Interviewer: The target is an archaeal ArsR family transcriptional regulator, or possibly one domain of it: MKEWIWYQYPWTRLEDTTQFIQKMLSDEGKKKKEWSIEEIIEKFKEWYGIDVGKNYYEMAMDLLEKEGFIVKEVHNGKTMYRIKG

The starting binder is an antibody Fv: VH: DVQLQESGPSLVKPSQTLSLTCSVTGDSVTLGFLSWIRKFPGNRLEYMGYVFLDGLTYYNPSLKSRISITRDTSKNQYYLDLNSVTTEDTATYYCANISLGYWGQGTLVTVSA VL: DIVLTQSPATLSVTPGNSVSLSCRASQSIDDFLHWYQQKSHESPRLLIKYASQRMSGIPSRFSGSGSGTDFTLSINSVETEDFGMYFCQQGFQLPTTFGGGTKLEIK

Computed backbone of the complex, before any changes:
């Protein structure tokens, strides 16, 4: 699984996206605990002024979920993310 | 501000395990990839690997059977273990968060009988 | 592994003049090329990210350009504090790799 991610995408962009989302959600997650991927993308663009592509957001969220920062939930085919803590 | 500092022995004998610690102080790094990089005599830099948060790792294939990178979140410390060293492992070792541009000062490790 | 070739190995310059440092990649890395400065007895300092994006606190006399395989770090009106080693790094794929460096020295 992790090897699949690394083979397919430029490393620096994945590294940056993951760390920037973690920073953003550490702050925004004080007020809002549950997020759709669309909400994450929109807030990311608001904070950083760039759009990195949906695959990078999804891969970054997968990494954060594997490390216990968030919990991924699926409701009727729609993925939601709950921030732990 | 974030500060990274490497520590550990400056001399290691061949066939032993090189063990280093990276201590992180100041404002937390935005929790990401903590990497180890080494600089050989002659200015050649080699990326060794990373640990992400508590568990996900990557190791350079050139070192894969010999390297381990781990973290102790309670101490804000990261560890490098490099097994079965030879004199060719003599280098200055750095810990870094590469994407944010934070590097430790580096620690010279000499592998010699 | 992606090989980065830096040239020249040594560049001698009189302060006040401008210089360009070259980094060439063995394959296209789009804009995933980053530049570092390392002075004697210091850790590397990230100057430029993504080929052309200057890091906060880096003087405007530093600029980067290029994409694909050919990249340039330019220093406009070199100052005495700029002497030291310069490395490029590719962030396109793991393992990330570094160039062999260019030593910038006083003429």
């Amino acid at each position: 699984m992790k090897e699949w991610i690394w083979y397919q995408y430029p490393w620096t962009r994945l590294e940056d996206t993951t760390q920037f989302i973690q920073k953003m959600l550490s702050d925004e997650g004080k007020k809002k605990k549950e997020w759709s991927i669309e909400e994450i993308i929109e807030k990311f663009k608001e904070w950083y002024g760039i759009d990195v592509g949906k695959n990078y957001y999804e891969m970054a969220m997968d990494l954060l979920e594997k490390e216990g920062f968030i919990v991924k939930e699926v409701h009727n085919g729609k993925t939601m993310y709950r921030i732990k803590g | 501000d974030v500060q990274l500092q490497e520590s550990g022995p400056s001399l290691v004998k061949p066939s032993q395990t090189l063990s280093l610690t990276c201590s992180v102080t100041g404002d937390s790094v935005t929790l990401g990839f903590l990497s180890w990089i080494r600089k050989f005599p002659g200015n050649r830099l080699e990326y060794m690997g990373y640990v992400f948060l508590d568990g996900l790792t990557y190791y350079n294939p050139s070192l894969k059977s010999r390297i381990s990178i781990t973290r102790d979140t309670s101490k804000n410390q990261y560890y490098l273990d490099l097994n079965s060293v030879t004199t060719e492992d003599t280098a200055t070792y750095y810990c870094a968060n590469i994407s944010l541009g934070y590097w430790g000062q580096g620690t010279l490790v000499t592998v010699s009988a | 592994d992606i090989v980065l070739t830096q040239s020249p190995a040594t560049l001698s310059v009189t302060p006040g003049n401008s210089v360009s440092l070259s980094c060439r990649a063995s394959q296209s890395i789009d804009d995933f090329l980053h530049w570092y400065q390392q002075k004697s007895h210091e850790s590397p300092r990230l100057l430029i990210k993504y080929a052309s994006q200057r890091m906060s606190g880096i003087p405007s006399r530093f600029s980067g350009s290029g994409s694909g395989t050919d990249f340039t770090l330019s220093i406009n009106s070199v100052e005495t504090e700029d002497f030291g080693m310069y490395f490029c790094q590719q962030g396109f794929q793991l393992p990330t790799t570094f160039g062999g460096g260019t030593k910038l020295e006083i003429k």

Where do they meet?

Designer: On a mostly helical surface, from target P10 to Q22, together with L63, L64 and E67. The structures and outcomes here are computed predictions, with no experimental check. Numbering is sequential along each chain; binder residues carry VH or VL, and the rest are the target's. Each step is compared with the parent sequence, the best design so far.

Interviewer: The first step is VH L56F, in CDR-H2. What does it do?

Designer: The leucine lies against L63 and E67, and its backbone hydrogen-bonds to E67. The mutation is predicted to weaken binding greatly. No reliable pose emerges, perhaps because a rigid ring is too bulky here.

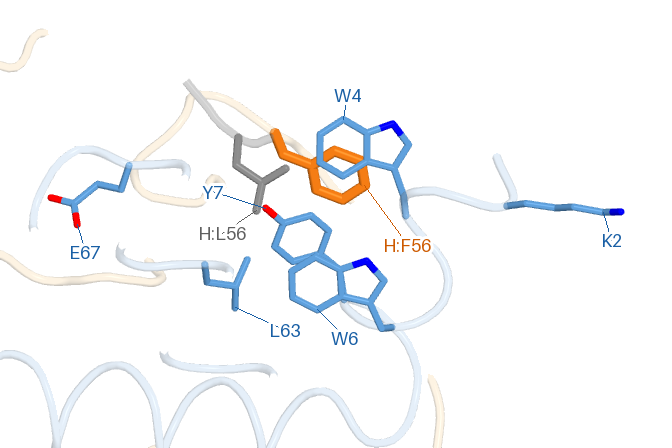
VH L56F near target W6, L63 and E67, with the old side chain gray, the new one orange and target residues blue. Here and below, any dashes link polar atoms that lie close in one sampled model; the text follows the consensus of the predictions, so the two can differ.

Interviewer: What about VL D31S/F92L?

Designer: VL D31, in CDR-L1, only grazes R13. VL F92, in CDR-L3, rests on P10 and makes a backbone hydrogen bond with W11. The pair is expected to hurt badly. The Fv cannot be placed with confidence, and this step cannot separate the mutations' effects.

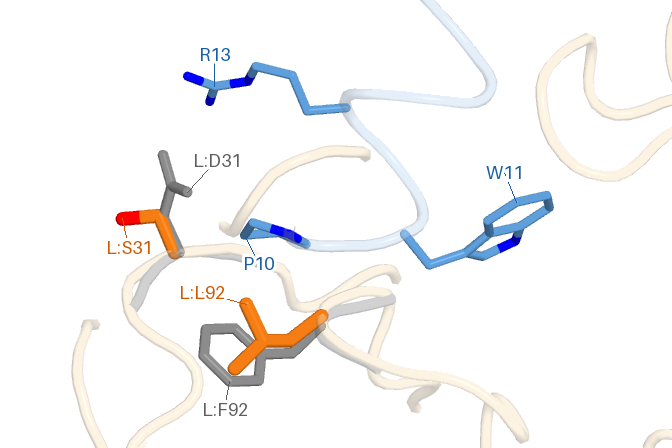
VL D31S/F92L, overlaid on the parent's pose, with target P10, W11 and R13.

Interviewer: And VH F52L with VL Y50N?

Designer: VH F52 sits among T18, L63, L64 and E67, while VL Y50 covers T12 and hydrogen-bonds to D16. The modelled interface deteriorates sharply, leaving no dependable pose. Both mutations remove an aromatic ring, so either could cost packing.

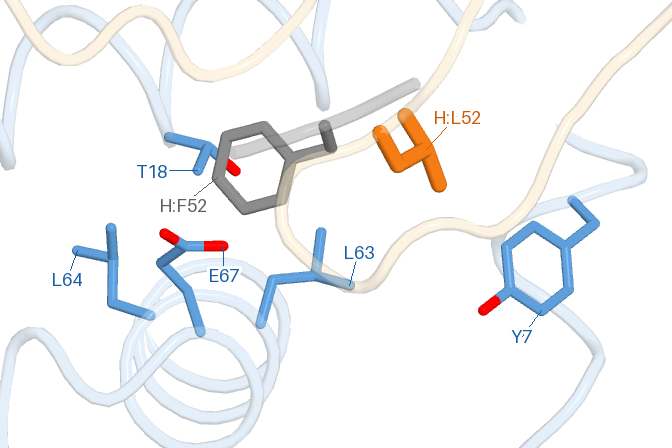
VH F52L with target T18, L63, L64 and E67.

Interviewer: How does VH Y50W with VL G91F fare?

Designer: VH Y50 leans on W11, and VL G91 hydrogen-bonds through its backbone to W11 and T12. Together the mutations are predicted to be very harmful. The binding mode becomes uncertain; both add bulk near W11, so crowding by either is plausible.

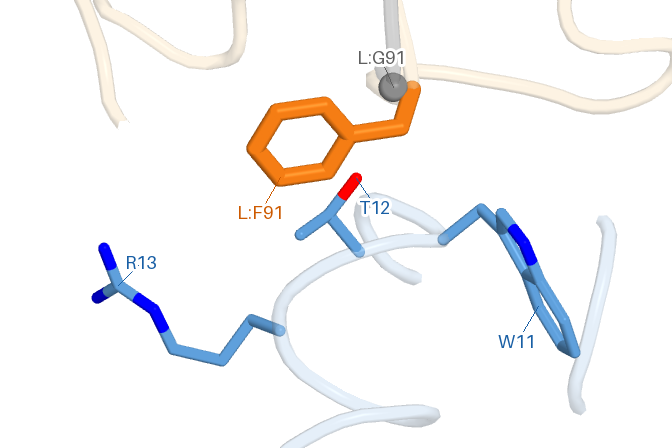
VL G91F, overlaid on the parent's pose, with target W11, T12 and R13.

Interviewer: Next is VL K49H, in the framework.

Designer: That lysine forms a salt bridge with D16. Replacing it is expected to reduce affinity greatly. There is no trustworthy pose, but histidine is shorter and mostly neutral, so it probably cannot sustain the charge pairing.

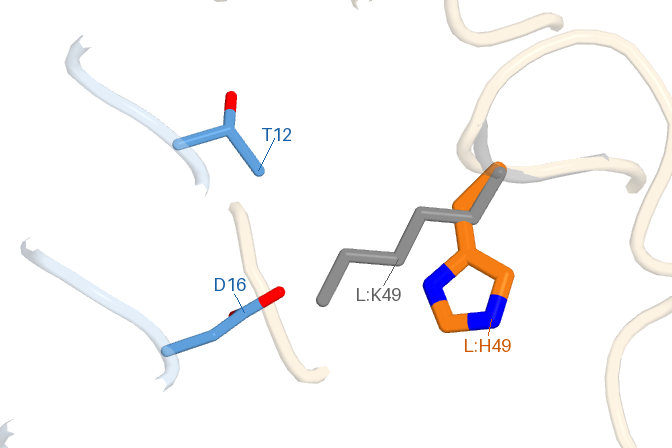
VL K49H, overlaid on the parent's pose, with target T12 and D16.

Interviewer: What happens with VH F52I alone?

Designer: It replaces the ring contacting T18, L63, L64 and E67. Binding is predicted to weaken severely, with no settled pose. Isoleucine is still hydrophobic, which suggests that this patch needs phenylalanine's reach and flat shape.

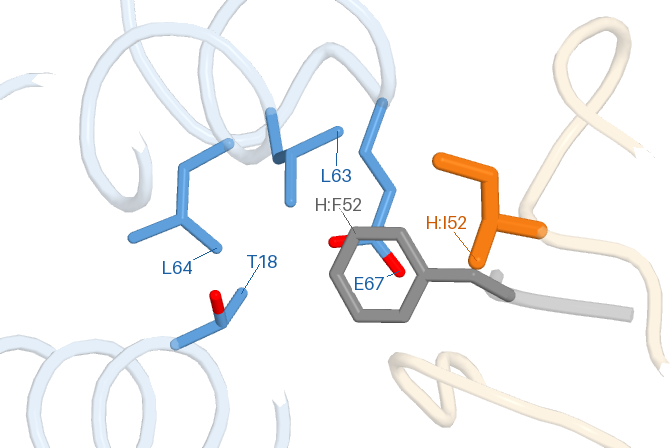
VH F52I with target T18, L63, L64 and E67.

Interviewer: And VH F33L/G55R?

Designer: VH F33, in CDR-H1, touches W11, E15, T18 and Q19. Its backbone hydrogen-bonds to Q19, as that of VH G55 does to E67. This combination is expected to hurt. The pose is unclear, and either the lost ring or the long arginine could be responsible. The starting design remains the parent sequence.

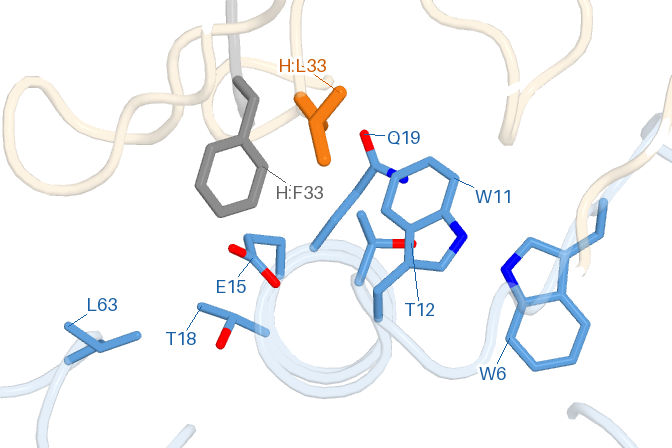
VH F33L with target W11, E15, T18 and Q19.

Interviewer: What comes of VH D54N/S99Y?

Designer: VH D54 just brushes E67. VH S99, in CDR-H3, contacts E15 and hydrogen-bonds to D16 and Q19. The pair is predicted to be harmless but no real help, so the parent sequence stays. The asparagine still hardly reaches E67, while the tyrosine hydrogen-bonds to E15 and lies against E15, D16 and Q19. The pose shifts, giving VH D1 a salt bridge with K23 but pulling VH F33 and VH Y50 off W11. Gains and losses may cancel.

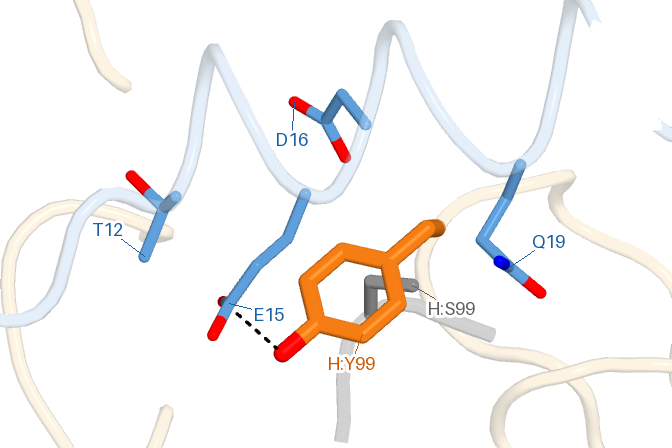
VH S99Y with target E15, D16 and Q19.

Interviewer: Take VH Y50F next.

Designer: This removes just the hydroxyl from the tyrosine against W11. The modelled interface improves, and this becomes the parent sequence. The phenylalanine contacts both W6 and W11, suggesting that a nonpolar ring settles better beside these tryptophans. Elsewhere, the VH G32 backbone gains a hydrogen bond to Q19 and VH S99 loses one.

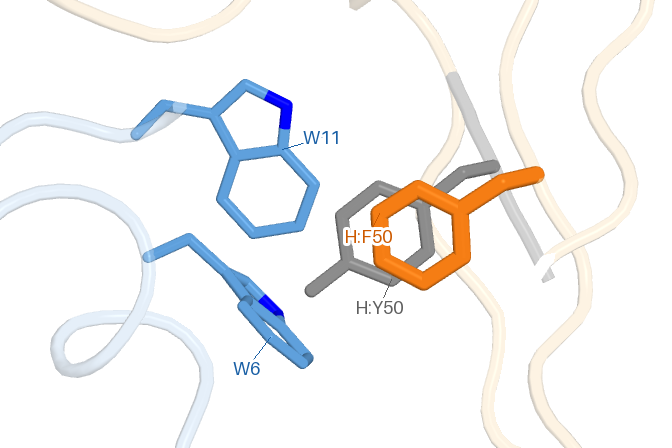
VH Y50F with target W6 and W11.

Interviewer: What about VL L94Q?

Designer: In the new parent sequence, this CDR-L3 leucine also touches W6 and W11. The mutation is expected to reduce affinity. Glutamine keeps the W11 contact but loses W6, probably because a polar amide suits that aromatic surface less well.

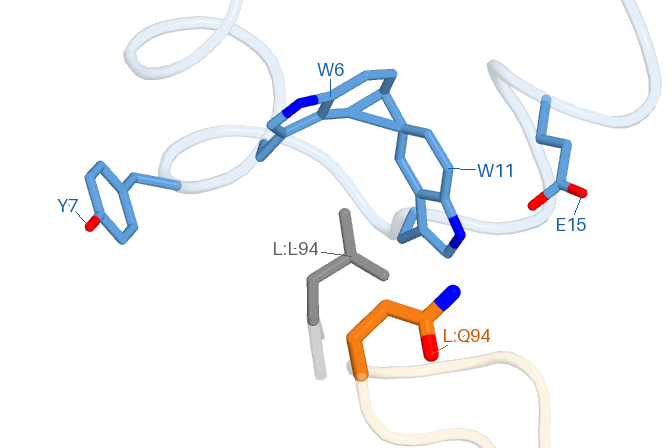
VL L94Q with target W6, Y7, W11 and E15.

Interviewer: And VH F33H?

Designer: The phenylalanine now spans W11, E15 and T18, with its backbone bonded to Q19. Histidine here is predicted to be very harmful. It contacts and hydrogen-bonds to E15 but gives up the rest, and CDR-H2 loses contacts with E67. A new polar bond apparently cannot replace broad nonpolar packing.

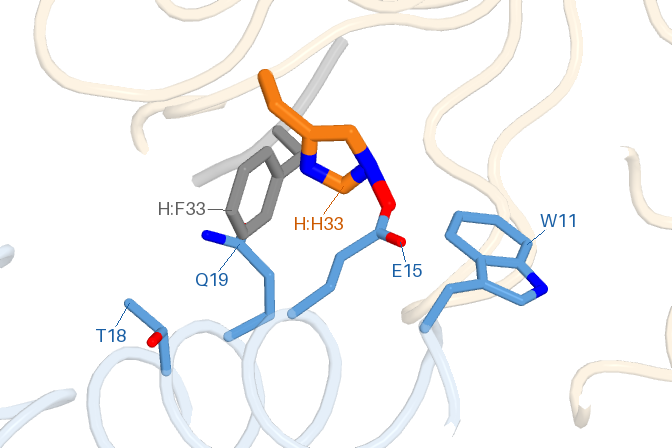
VH F33H with target W11, E15, T18 and Q19.

Interviewer: What does VL F92L do by itself?

Designer: The phenylalanine rests on P10, with a backbone hydrogen bond to W11. Leucine is predicted to strengthen binding and joins the parent sequence. It keeps both interactions, so the contacts don't explain the gain. The earlier setback may have come from VL D31S, although that design also lacked VH Y50F.

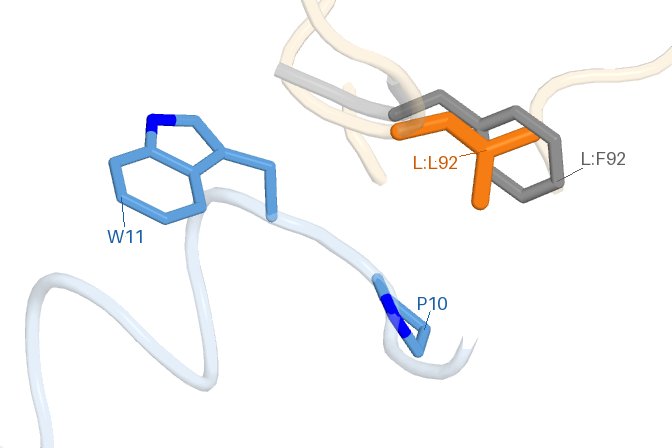
VL F92L with target P10 and W11.

Interviewer: How about VH D54N with VL D31E?

Designer: At this point VH D54 hydrogen-bonds to E67 through its backbone, and VL D31 has no consistent target contact. The pair is expected to enhance affinity, and both are carried forward. The asparagine keeps that bond and adds one to E67's backbone, while the longer glutamate reaches R13 for a salt bridge. Removing a negative charge near E67 may also help, but neither mutation can be credited alone.

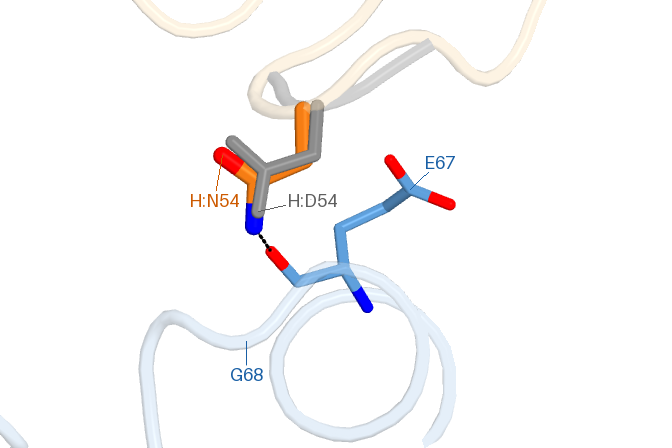
VH D54N with target E67 and G68.

Interviewer: Next comes VH F50M.

Designer: That ring lies against W6 and W11. With methionine, the modelled interface deteriorates drastically, and no convincing pose remains. A flexible chain probably supports the tryptophans less well than a flat ring.

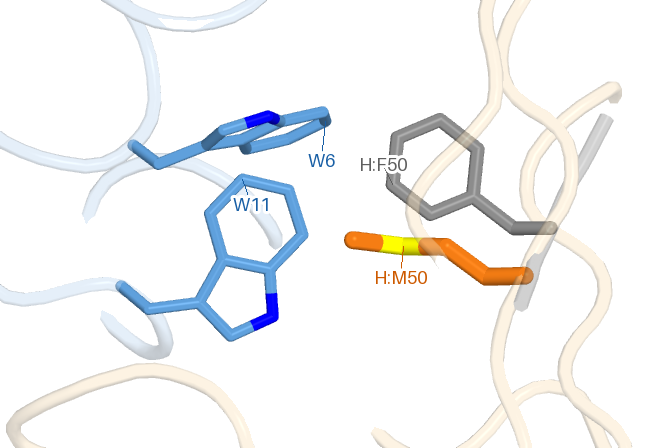
VH F50M with target W6 and W11.

Interviewer: What about VL G91I?

Designer: The glycine's backbone hydrogen-bonds to W11 and T12. Isoleucine is expected to hurt a great deal. The placement is uncertain, but such a close backbone approach likely leaves no room for a bulky side chain, which also fits the step containing VL G91F.

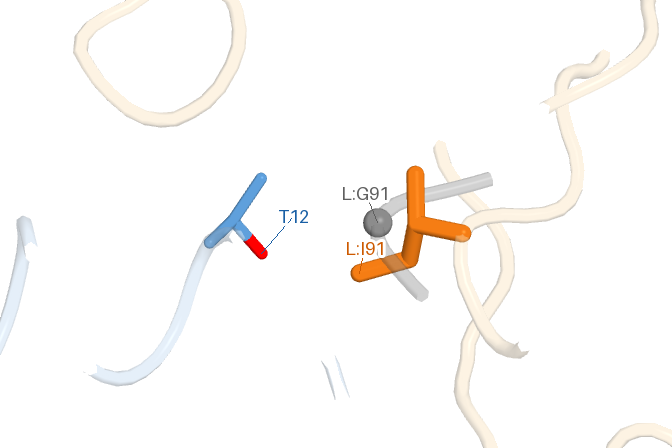
VL G91I with target T12.

Interviewer: And VH G55S?

Designer: This glycine offers E67 a backbone hydrogen bond. Serine is predicted to be helpful and enters the parent sequence. It preserves that bond and adds another to E67 from its side chain, while VH F52 regains contact with L64. A small hydroxyl seems able to reach the glutamate without crowding the loop.

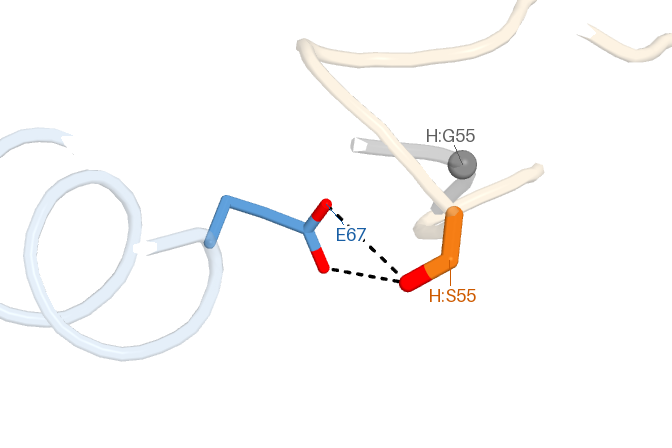
VH G55S with target E67.

Interviewer: What happens with VH G32R?

Designer: The backbone of this CDR-H1 glycine hydrogen-bonds to Q19 and Q22. The mutation is predicted to weaken binding greatly, so it is dropped. Arginine contacts both glutamines and hydrogen-bonds to Q22, but the backbone bonds disappear, as does VH F52's contact with L64. Its bulk probably disturbs the loop's close fit against the helix.

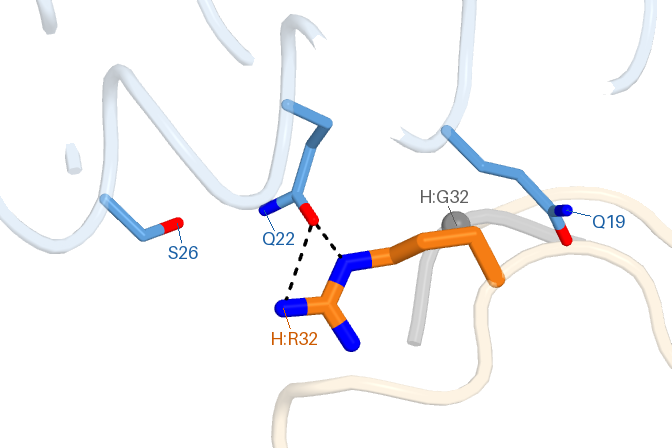
VH G32R with target Q19, Q22 and S26.

Interviewer: Which design is best overall?

Designer: The one combining VH Y50F/D54N/G55S with VL D31E/F92L. Its interface is confidently modelled, and it is predicted to bind far better than the start: VH: DVQLQESGPSLVKPSQTLSLTCSVTGDSVTLGFLSWIRKFPGNRLEYMGFVFLNSLTYYNPSLKSRISITRDTSKNQYYLDLNSVTTEDTATYYCANISLGYWGQGTLVTVSA VL: DIVLTQSPATLSVTPGNSVSLSCRASQSIDEFLHWYQQKSHESPRLLIKYASQRMSGIPSRFSGSGSGTDFTLSINSVETEDFGMYFCQQGLQLPTTFGGGTKLEIK

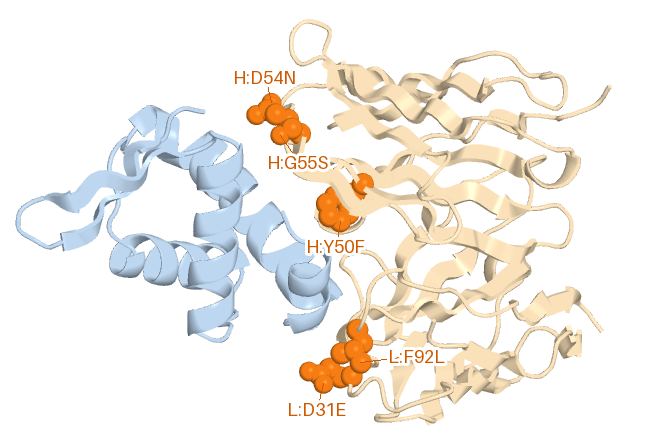
The final complex, with the target pale blue, the binder pale orange and side chains that differ from the start as orange spheres.

Interviewer: So what does this target want from a binder?

Designer: The predictions favor nonpolar packing supported by well-placed polar groups. W6 and W11 suit phenylalanine at VH 50 and leucine at VL 94, with VH L56 alongside. Phenylalanine is also preferred at VH 33, across W11, E15 and T18, and at VH 52, against T18, L63 and L64. Leucine at VL 92 suits P10.

Among the polar contacts, they favor lysine at VL 49 for D16 and serine at VH 55 for E67. Asparagine at VH 54 and glutamate at VL 31, facing E67 and R13 respectively, are supported as a pair.

They argue against bulk at VH G32 and VL G91, whose backbones bond directly to the target, and against a ring at VH 56. They also disfavor giving up the rings at VH 50 and VH 52, or trading the nonpolar packing at VH 33 and VL 94 for polar side chains.